User: The target is a bacterial SH3b domain-containing protein: MNLRTGPGIKYKVKWEYGSGFPLLILKKKGKWAQVKDFEGDTGWVYRKLLVDKPMMIVKVNKNRKNKINIRNRPGTDSKIIGKAYYGVVFATVQQKSGWVEVRHESGLQGWIKRSLLWGY

The starting minibinder is: QKFTKKERKVLIKALKKLIKKLEKIDNKSEDQNETLGIAQNILDKLQGNKGVIHVIAEDSKTYPPNYEIGPDGLPDFQTPEYKQPVQ

Folding the sequences together gives this model.
């Protein structure tokens, strides 16, 4: 899906997004929505390509020199079962007291601190 | 609950500085990762980000395998090319 400089196919494309990528809708104009992504980039997308589906994206460690932990239970005393770089997308399973249970497309399911994620 | 316009400008500037500093740290602790995430959350609130987060539903685009096994034997989930600049 293309992020454009304006609400129409005539406007230049800045970014291309893949499936599952979360976007904040700022406003709507006809068949177009103005959106903002987790990096703060704004632009216009075709509204029919947007759905209400709970997803999370890792919003920390933009330089990709660091990873975040995925744990088997909520809490920092639980077992680490995987790690993720910045910009990795997950399906949201549930949320509990500052933790999010997520599922990766690989099939791994675990818990991440909510503060590290952007989405719902 | 409400900051003045001047107060909001000062806080935004300070949070952007903190975020930039934290992003540069190699081998961040979990506490540093959390602090970075919290700072980003506060910045979003101060900048008046309203609305509902939606997801791009249609996906005919396939991506290569998006994880590797790290030195600790655990999966390291990699960023697929979900956001690409237009060539």
């Amino acid at each position: 899906m293309n992020l454009r400089t304006g609400p129409g196919i005539k406007y230049k494309v800045k970014w291309e997004y893949g499936s599952g990528f979360p976007l904040l809708i700022l406003k709507k104009k006809g068949k177009w929505a103005q959106v903002k992504d987790f990096e703060g980039d704004t632009g216009w997308v075709y509204r029919k390509l947007l759905v209400d589906k709970p997803m999370m994206i890792v919003k920390v460690n933009k330089n990709r020199k660091n990873k975040i932990n995925i744990r088997n239970r909520p809490g920092t005393d639980s077992k680490i079962i995987g790690k993720a770089y910045y910009g990795v997308v997950f399906a949201t399973v549930q949320q509990k007291s500052g933790w999010v249970e997520v599922r990766h497309e690989s099939g791994l399911q675990g818990w991440i601190k909510r503060s590290l994620l952007w989405g719902y | 609950q409400k900051f003045t316009k001047k107060e909001r400008k000062v806080l935004i500037k300070a949070l952007k500085k903190l975020i930039k500093k934290l992003e540069k740290i190699d081998n961040k602790s979990e506490d540093q990762n959390e602090t970075l995430g919290i700072a980003q959350n506060i910045l979003d609130k101060l900048q008046g980000n309203k609305g509902v987060i939606h997801v791009i539903a249609e996906d005919s685009k396939t991506y290569p395998p998006n994880y590797e096994i790290g030195p600790d034997g655990l999966p390291d989930f990699q960023t697929p090319e979900y956001k690409q600049p237009v060539q």

Where does it sit?

Reply: Its helices meet the target's K59–R71 region, its first strand lies near target S19–L23, and its extended tail runs past target K83–V89 to W15. Every structure and binding outcome here comes from computation, with nothing measured. Each step mutates the incumbent, the best binder so far.

User: What about E23I+E30G? Both are helical: E23 hydrogen-bonds to the target's N61 and K62 backbone, and E30 to target N69, while salt-bridging R71.

Reply: Predicted affinity falls sharply, and no reliable pose emerges. Neither replacement can make those polar bonds, and glycine may also loosen the helix.

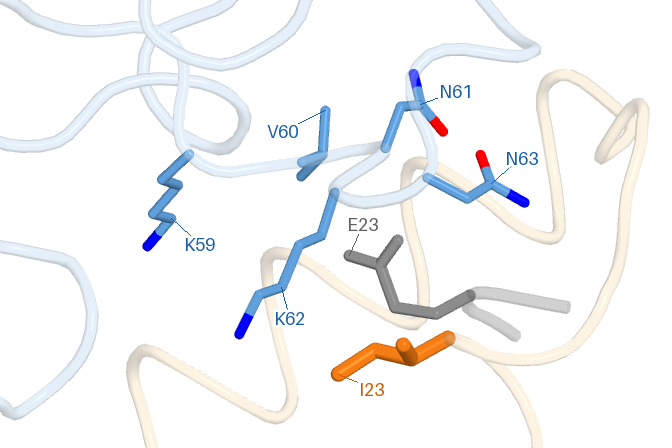
E23I overlaid on the earlier pose near target N61–N63, with the old side chain gray, the new orange and target residues blue. The close-ups each come from a single predicted structure, whose polar contacts are dashed; the description keeps to bonds found in a majority of the models.

User: And E23I+F77W? F77, in strand 3, nestles among target I70, A84, V88, H104 and L108.

Reply: This is predicted to impair binding. I23 only grazes target N63, while W77 keeps its backbone pairing but trades target I70 for S106. Lost hydrogen bonds or the larger ring could be responsible.

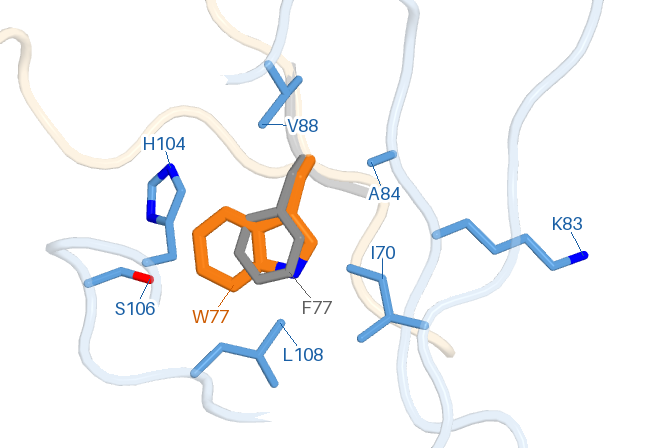
F77W among target I70, A84, V88, H104, S106 and L108.

User: N27Q+F77E+V86F? Besides F77, this changes loop residues N27, backbone-bonded to target N66, and V86, resting on target V13 and W15.

Reply: Expected affinity drops steeply, leaving the pose uncertain. A charge in F77's largely hydrophobic pocket is a plausible cause, though not isolated.

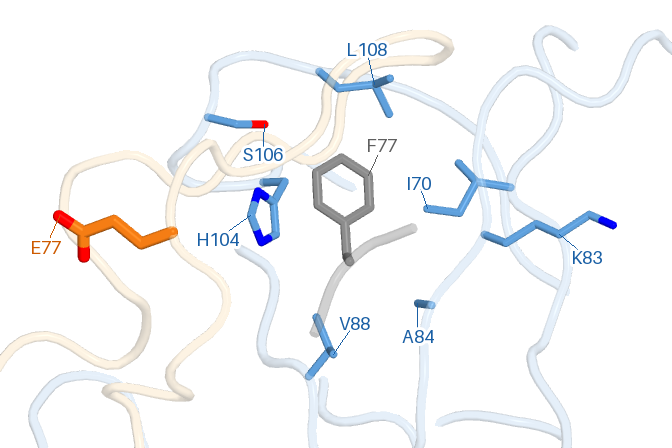
F77E overlaid on the earlier pose, among target I70, V88 and L108.

User: E58K? This loop glutamate only brushes target S19 and L49.

Reply: Predicted binding is essentially unchanged, so the incumbent stays. K58 is similarly peripheral, grazing target K48 and L49.

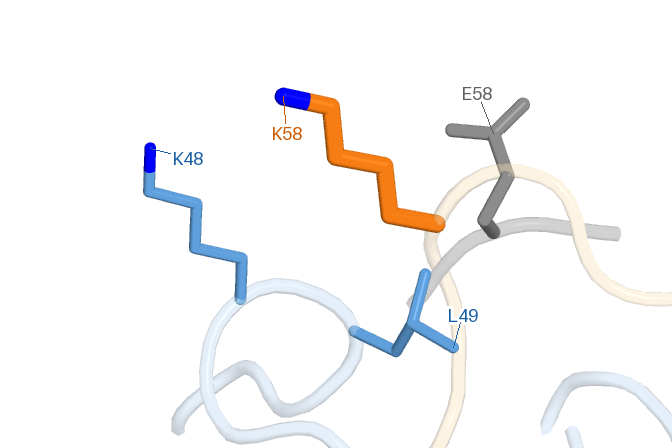
E58K beside target K48 and L49.

User: G37K+H54D? G37's backbone, in helix 2, bonds to target K59; H54, in strand 1, skims target P22, L23, V51 and D52.

Reply: The pair scores far below the incumbent, without a dependable pose. Lysine may crowd the helix contact, or aspartate may repel target D52.

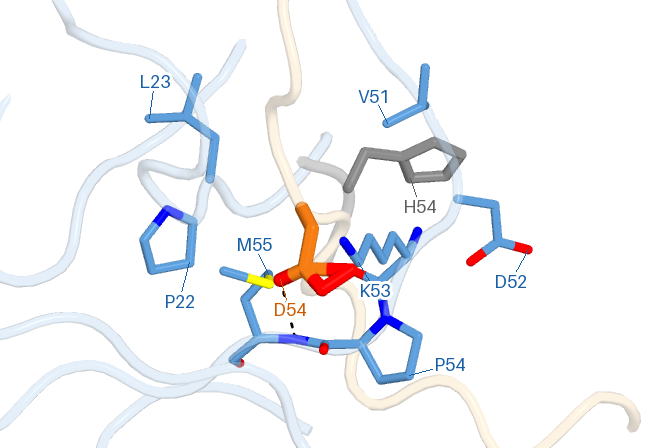
H54D near target L23, V51 and D52.

User: What does H54R do at that same position?

Reply: It is predicted to improve binding and becomes the incumbent. R54 pairs its backbone with target L23 and lies against I25, V51 and D52, while binder I53 and V55 gain packing. A long, positive side chain probably suits this hydrophobic patch with an acidic edge.

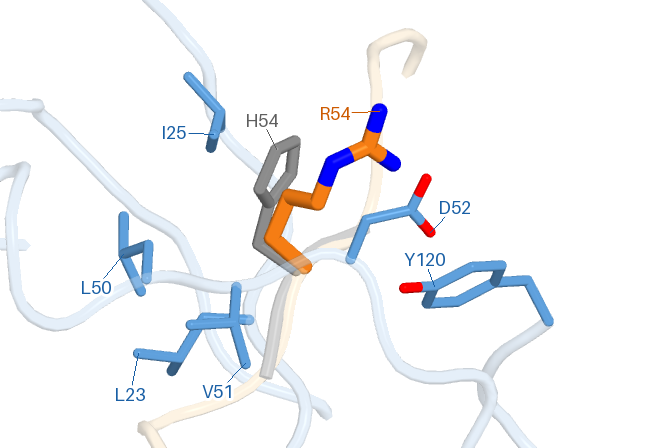
H54R with target L23, I25, V51 and D52.

User: I38N+G51V+V55Y? Helical I38 grazes target S115, and loop G51 grazes L24 and I25. V55 pairs with target V51's backbone and packs against G20–P22, K53 and M55.

Reply: Predicted affinity falls heavily. N38 and V51 remain marginal, but Y55 pairs with target L23 instead, suggesting that its bulk shifts the binder's strand.

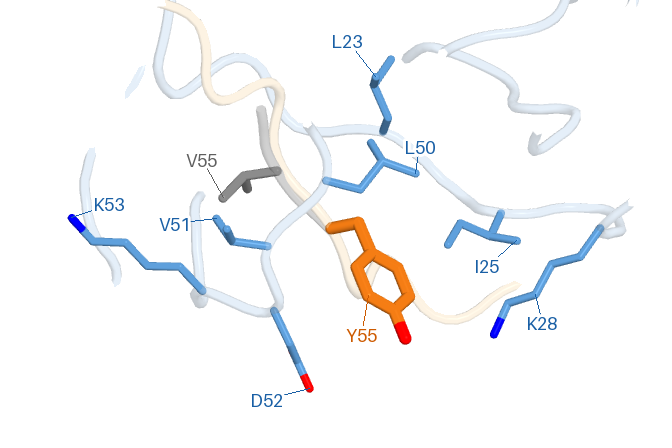
V55Y beside target L23, I25, L50 and V51.

User: E23D+E34A+R54K? Alongside the E23 and R54 contacts, this involves helix 2's E34, salt-bridged to target K113.

Reply: The combination is expected to reduce affinity. D23 loses target N61 and K62, perhaps being too short, and A34 loses the bridge. K54 retains most packing but leaves target D52.

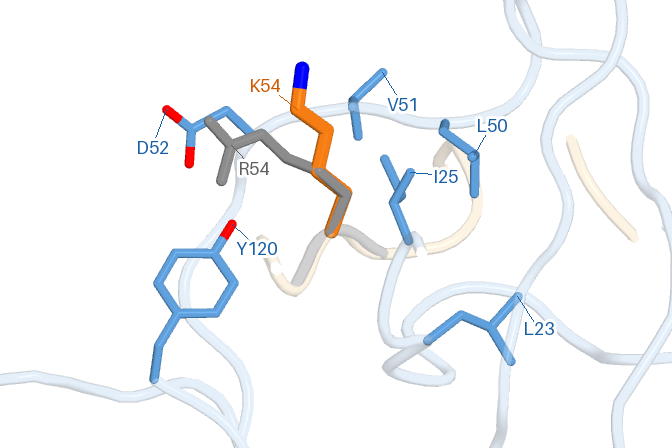
R54K with target L23, I25, L50 and V51.

User: Q78R? This loop residue leans on target Y85.

Reply: It scores level with the incumbent and is not kept. Arginine leans there too, so the added charge apparently matters little.

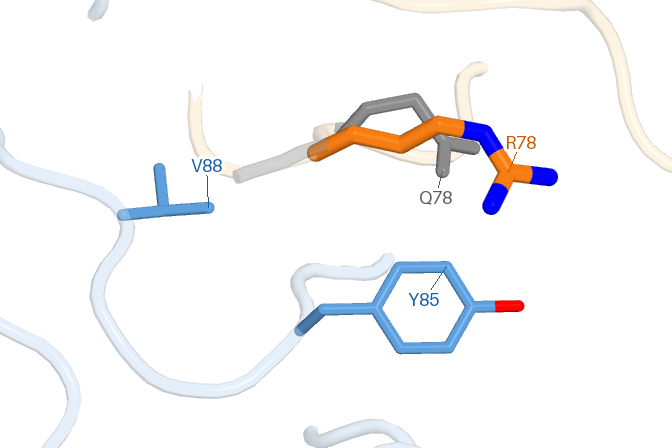
Q78R beside target Y85 and V88.

User: R54V+V55Y+Q78F, changing both strand residues that meet target V51, plus the Y85 contact?

Reply: Predicted binding suffers greatly. V54 loses its pairing with target L23, and Y55 moves to target S19 and G20. F78 still touches target Y85, making the strand the likelier problem.

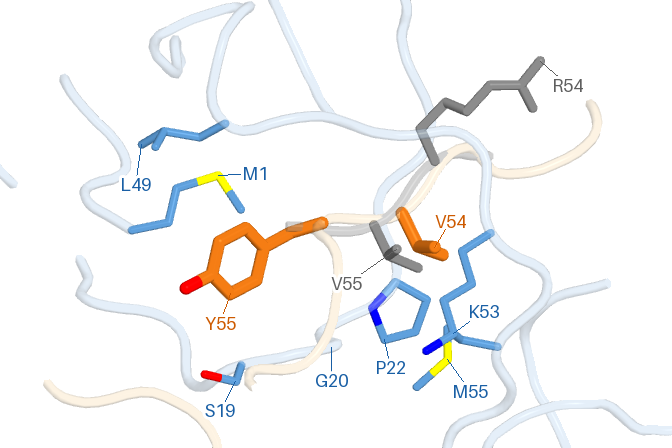
V55Y+R54V near target S19, G20 and P22.

User: N27L+E34K+Y82H? N27 now grazes target N66, and E34 bridges K113. Loop residue Y82 packs against target F21 and V89 and hydrogen-bonds to E105.

Reply: This scores far below the incumbent, and its placement is unresolved. K34 may repel target K113, and histidine may not reach tyrosine's partners.

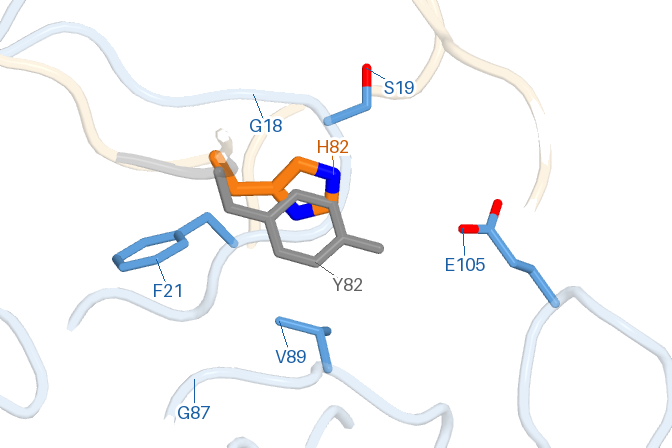
Y82H near target F21, V89 and E105.

User: What about E58K on this incumbent, where E58 salt-bridges target K53?

Reply: Predicted affinity holds steady, and the mutation is not adopted. K58 settles against target S19, so the bridge seems dispensable.

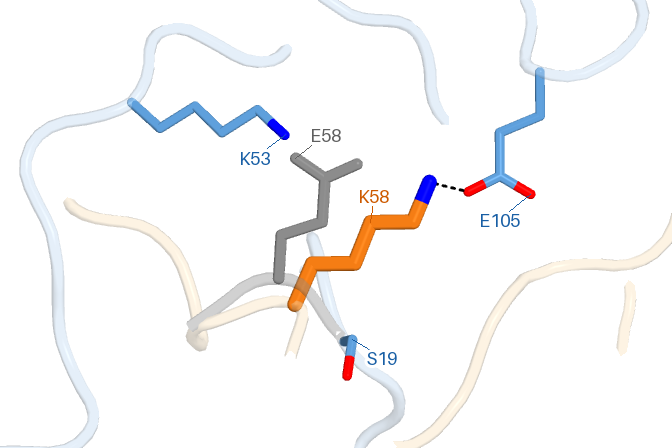
E58K near target S19 and K53.

User: R54V+V55I, at the positions pairing with target L23 and V51?

Reply: Together they are predicted to impair binding severely. V54 keeps its backbone bond but loses its packing; I55 touches only target F21 and V51 and no longer pairs. This stretch seems to need a precise fit beyond mere hydrophobicity.

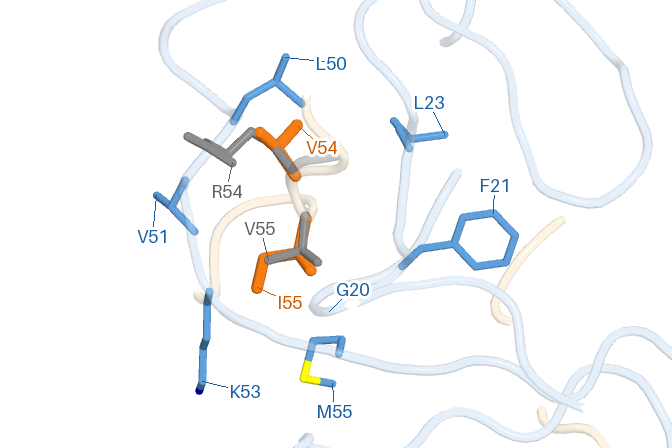
V55I+R54V near target F21, L23 and V51.

User: N33Q+P64A? N33, in helix 2, hydrogen-bonds to target N61; loop residue P64 has no consistent partner.

Reply: Predicted affinity rises, and both mutations carry forward. Q33 rests on target N61 and hydrogen-bonds to K67's backbone, plausibly through its extra reach. A64 also lacks a partner, but could contribute indirectly.

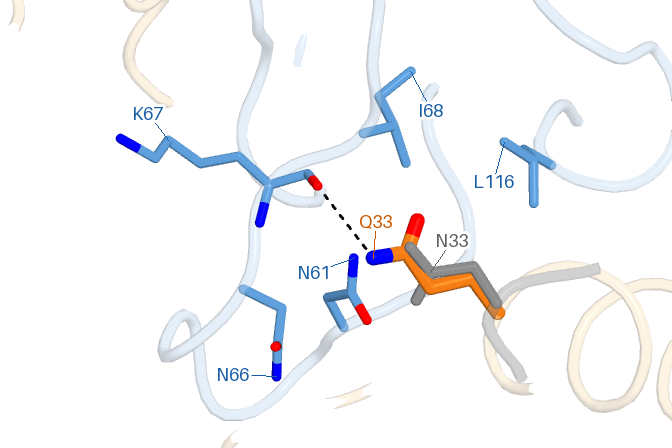
N33Q with target N61 and K67.

User: Q33L+I56Q+K83M? Q33 makes that bond, and strand residue I56 packs against target M1, Y17–S19 and L23. Binder K83, in strand 4, lies against target W15, Y17 and F21, bridging D37, E39 and D41.

Reply: Expected affinity plunges. L33 contacts target V60 instead, Q56 keeps its backbone pairing, and M83 merely brushes target W15. Losing the charge that complements the acidic cluster is probably costly, though untested alone.

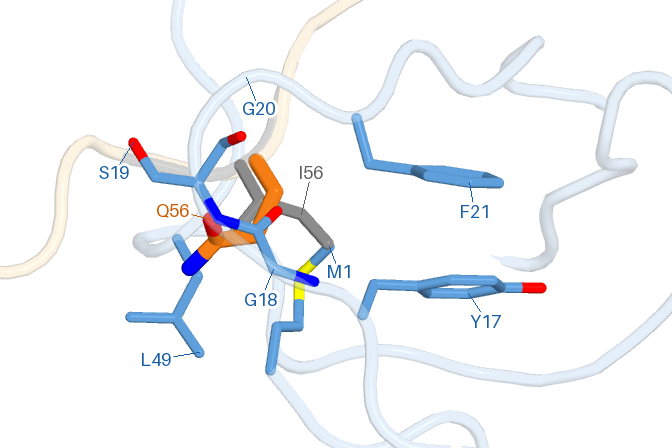
I56Q near target M1, G18, S19 and G20.

User: Q40L+D44E, in helix 2? Q40 packs on target K59 and bonds to its backbone; D44 grazes target W118.

Reply: Predicted binding stays about the same, as does the incumbent. L40 keeps only the packing, while E44 hydrogen-bonds to target W118, possibly offsetting the loss.

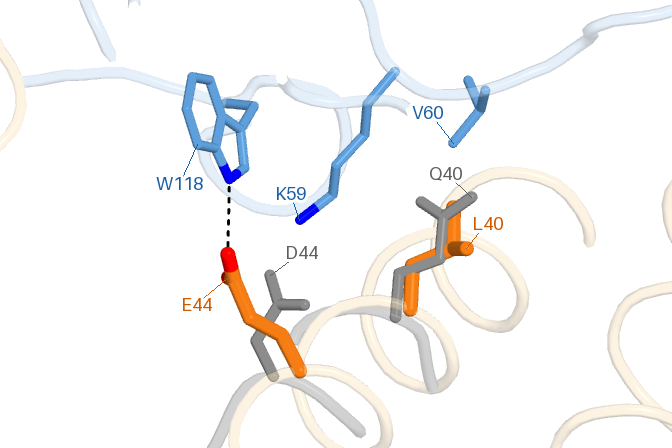
Q40L+D44E with target K59 and W118.

User: E23I+N49I+R54L? Along with E23 and R54, this changes loop residue N49, hydrogen-bonded to target K36.

Reply: It scores below the incumbent. L54 preserves strand pairing and packing, but I23 and I49 lose their hydrogen bonds, which may explain the decline.

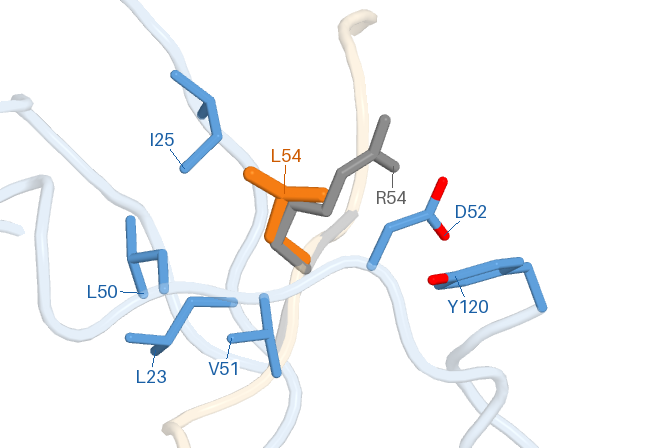
R54L with target L23, I25, V51 and D52.

User: Q40I+I56A+V86A? Q40 holds target K59, I56 covers target M1, Y17–S19 and L23, and V86 touches target V13, W15 and E16.

Reply: These are expected to enhance affinity, and all are retained. I40 packs on target K59, A56 on M1, and A86 on V13 and K14; both alanines keep their backbone pairing. The sparser contacts do not explain the gain.

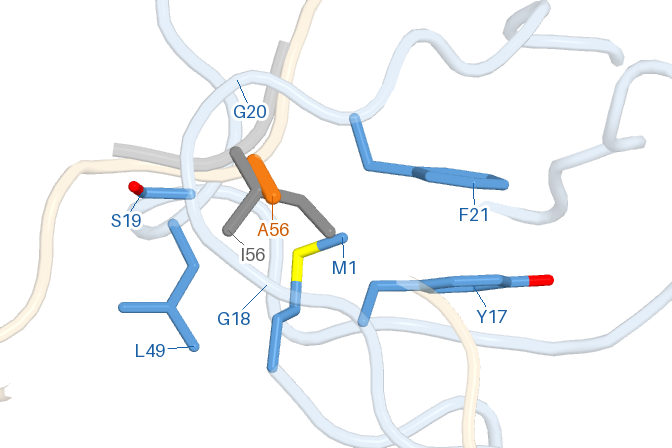
I56A near target M1, G20 and F21.

User: Which design comes out best overall?

Reply: This incumbent, carrying N33Q+Q40I+H54R+I56A+P64A+V86A, scores far above the start and has a confidently predicted interface: QKFTKKERKVLIKALKKLIKKLEKIDNKSEDQQETLGIAINILDKLQGNKGVIRVAAEDSKTYAPNYEIGPDGLPDFQTPEYKQPAQ

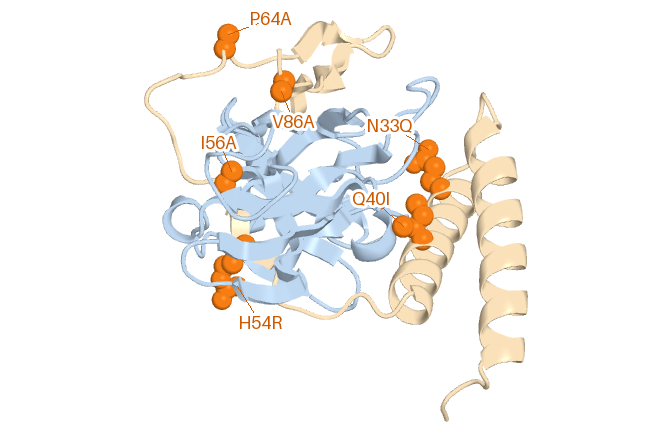
The final complex, with the target pale blue, the binder pale orange and changed side chains as orange spheres.

User: So what does this target want from a binder?

Reply: The predictions favor a strand paired with target G20, F21, L23 and V51: long, positive R54 beside target D52, compact V55, and room for alanine at 56. Only H54R improves predicted binding as a lone mutation, so the other preferences are less certain.

On the helices, they favor E23 and Q33 reaching the target's backbone, with E30 and E34 facing target R71 and K113. In the tail, they favor aromatic F77 and Y82 against hydrophobic patches, and positive K83 at the target's acidic cluster. Binder positions 40, 58 and 78 appear tolerant.

The models argue against combinations that strip those polar contacts, put acid at binder position 54 or 77, shorten 54 to valine, or enlarge 37 or 55.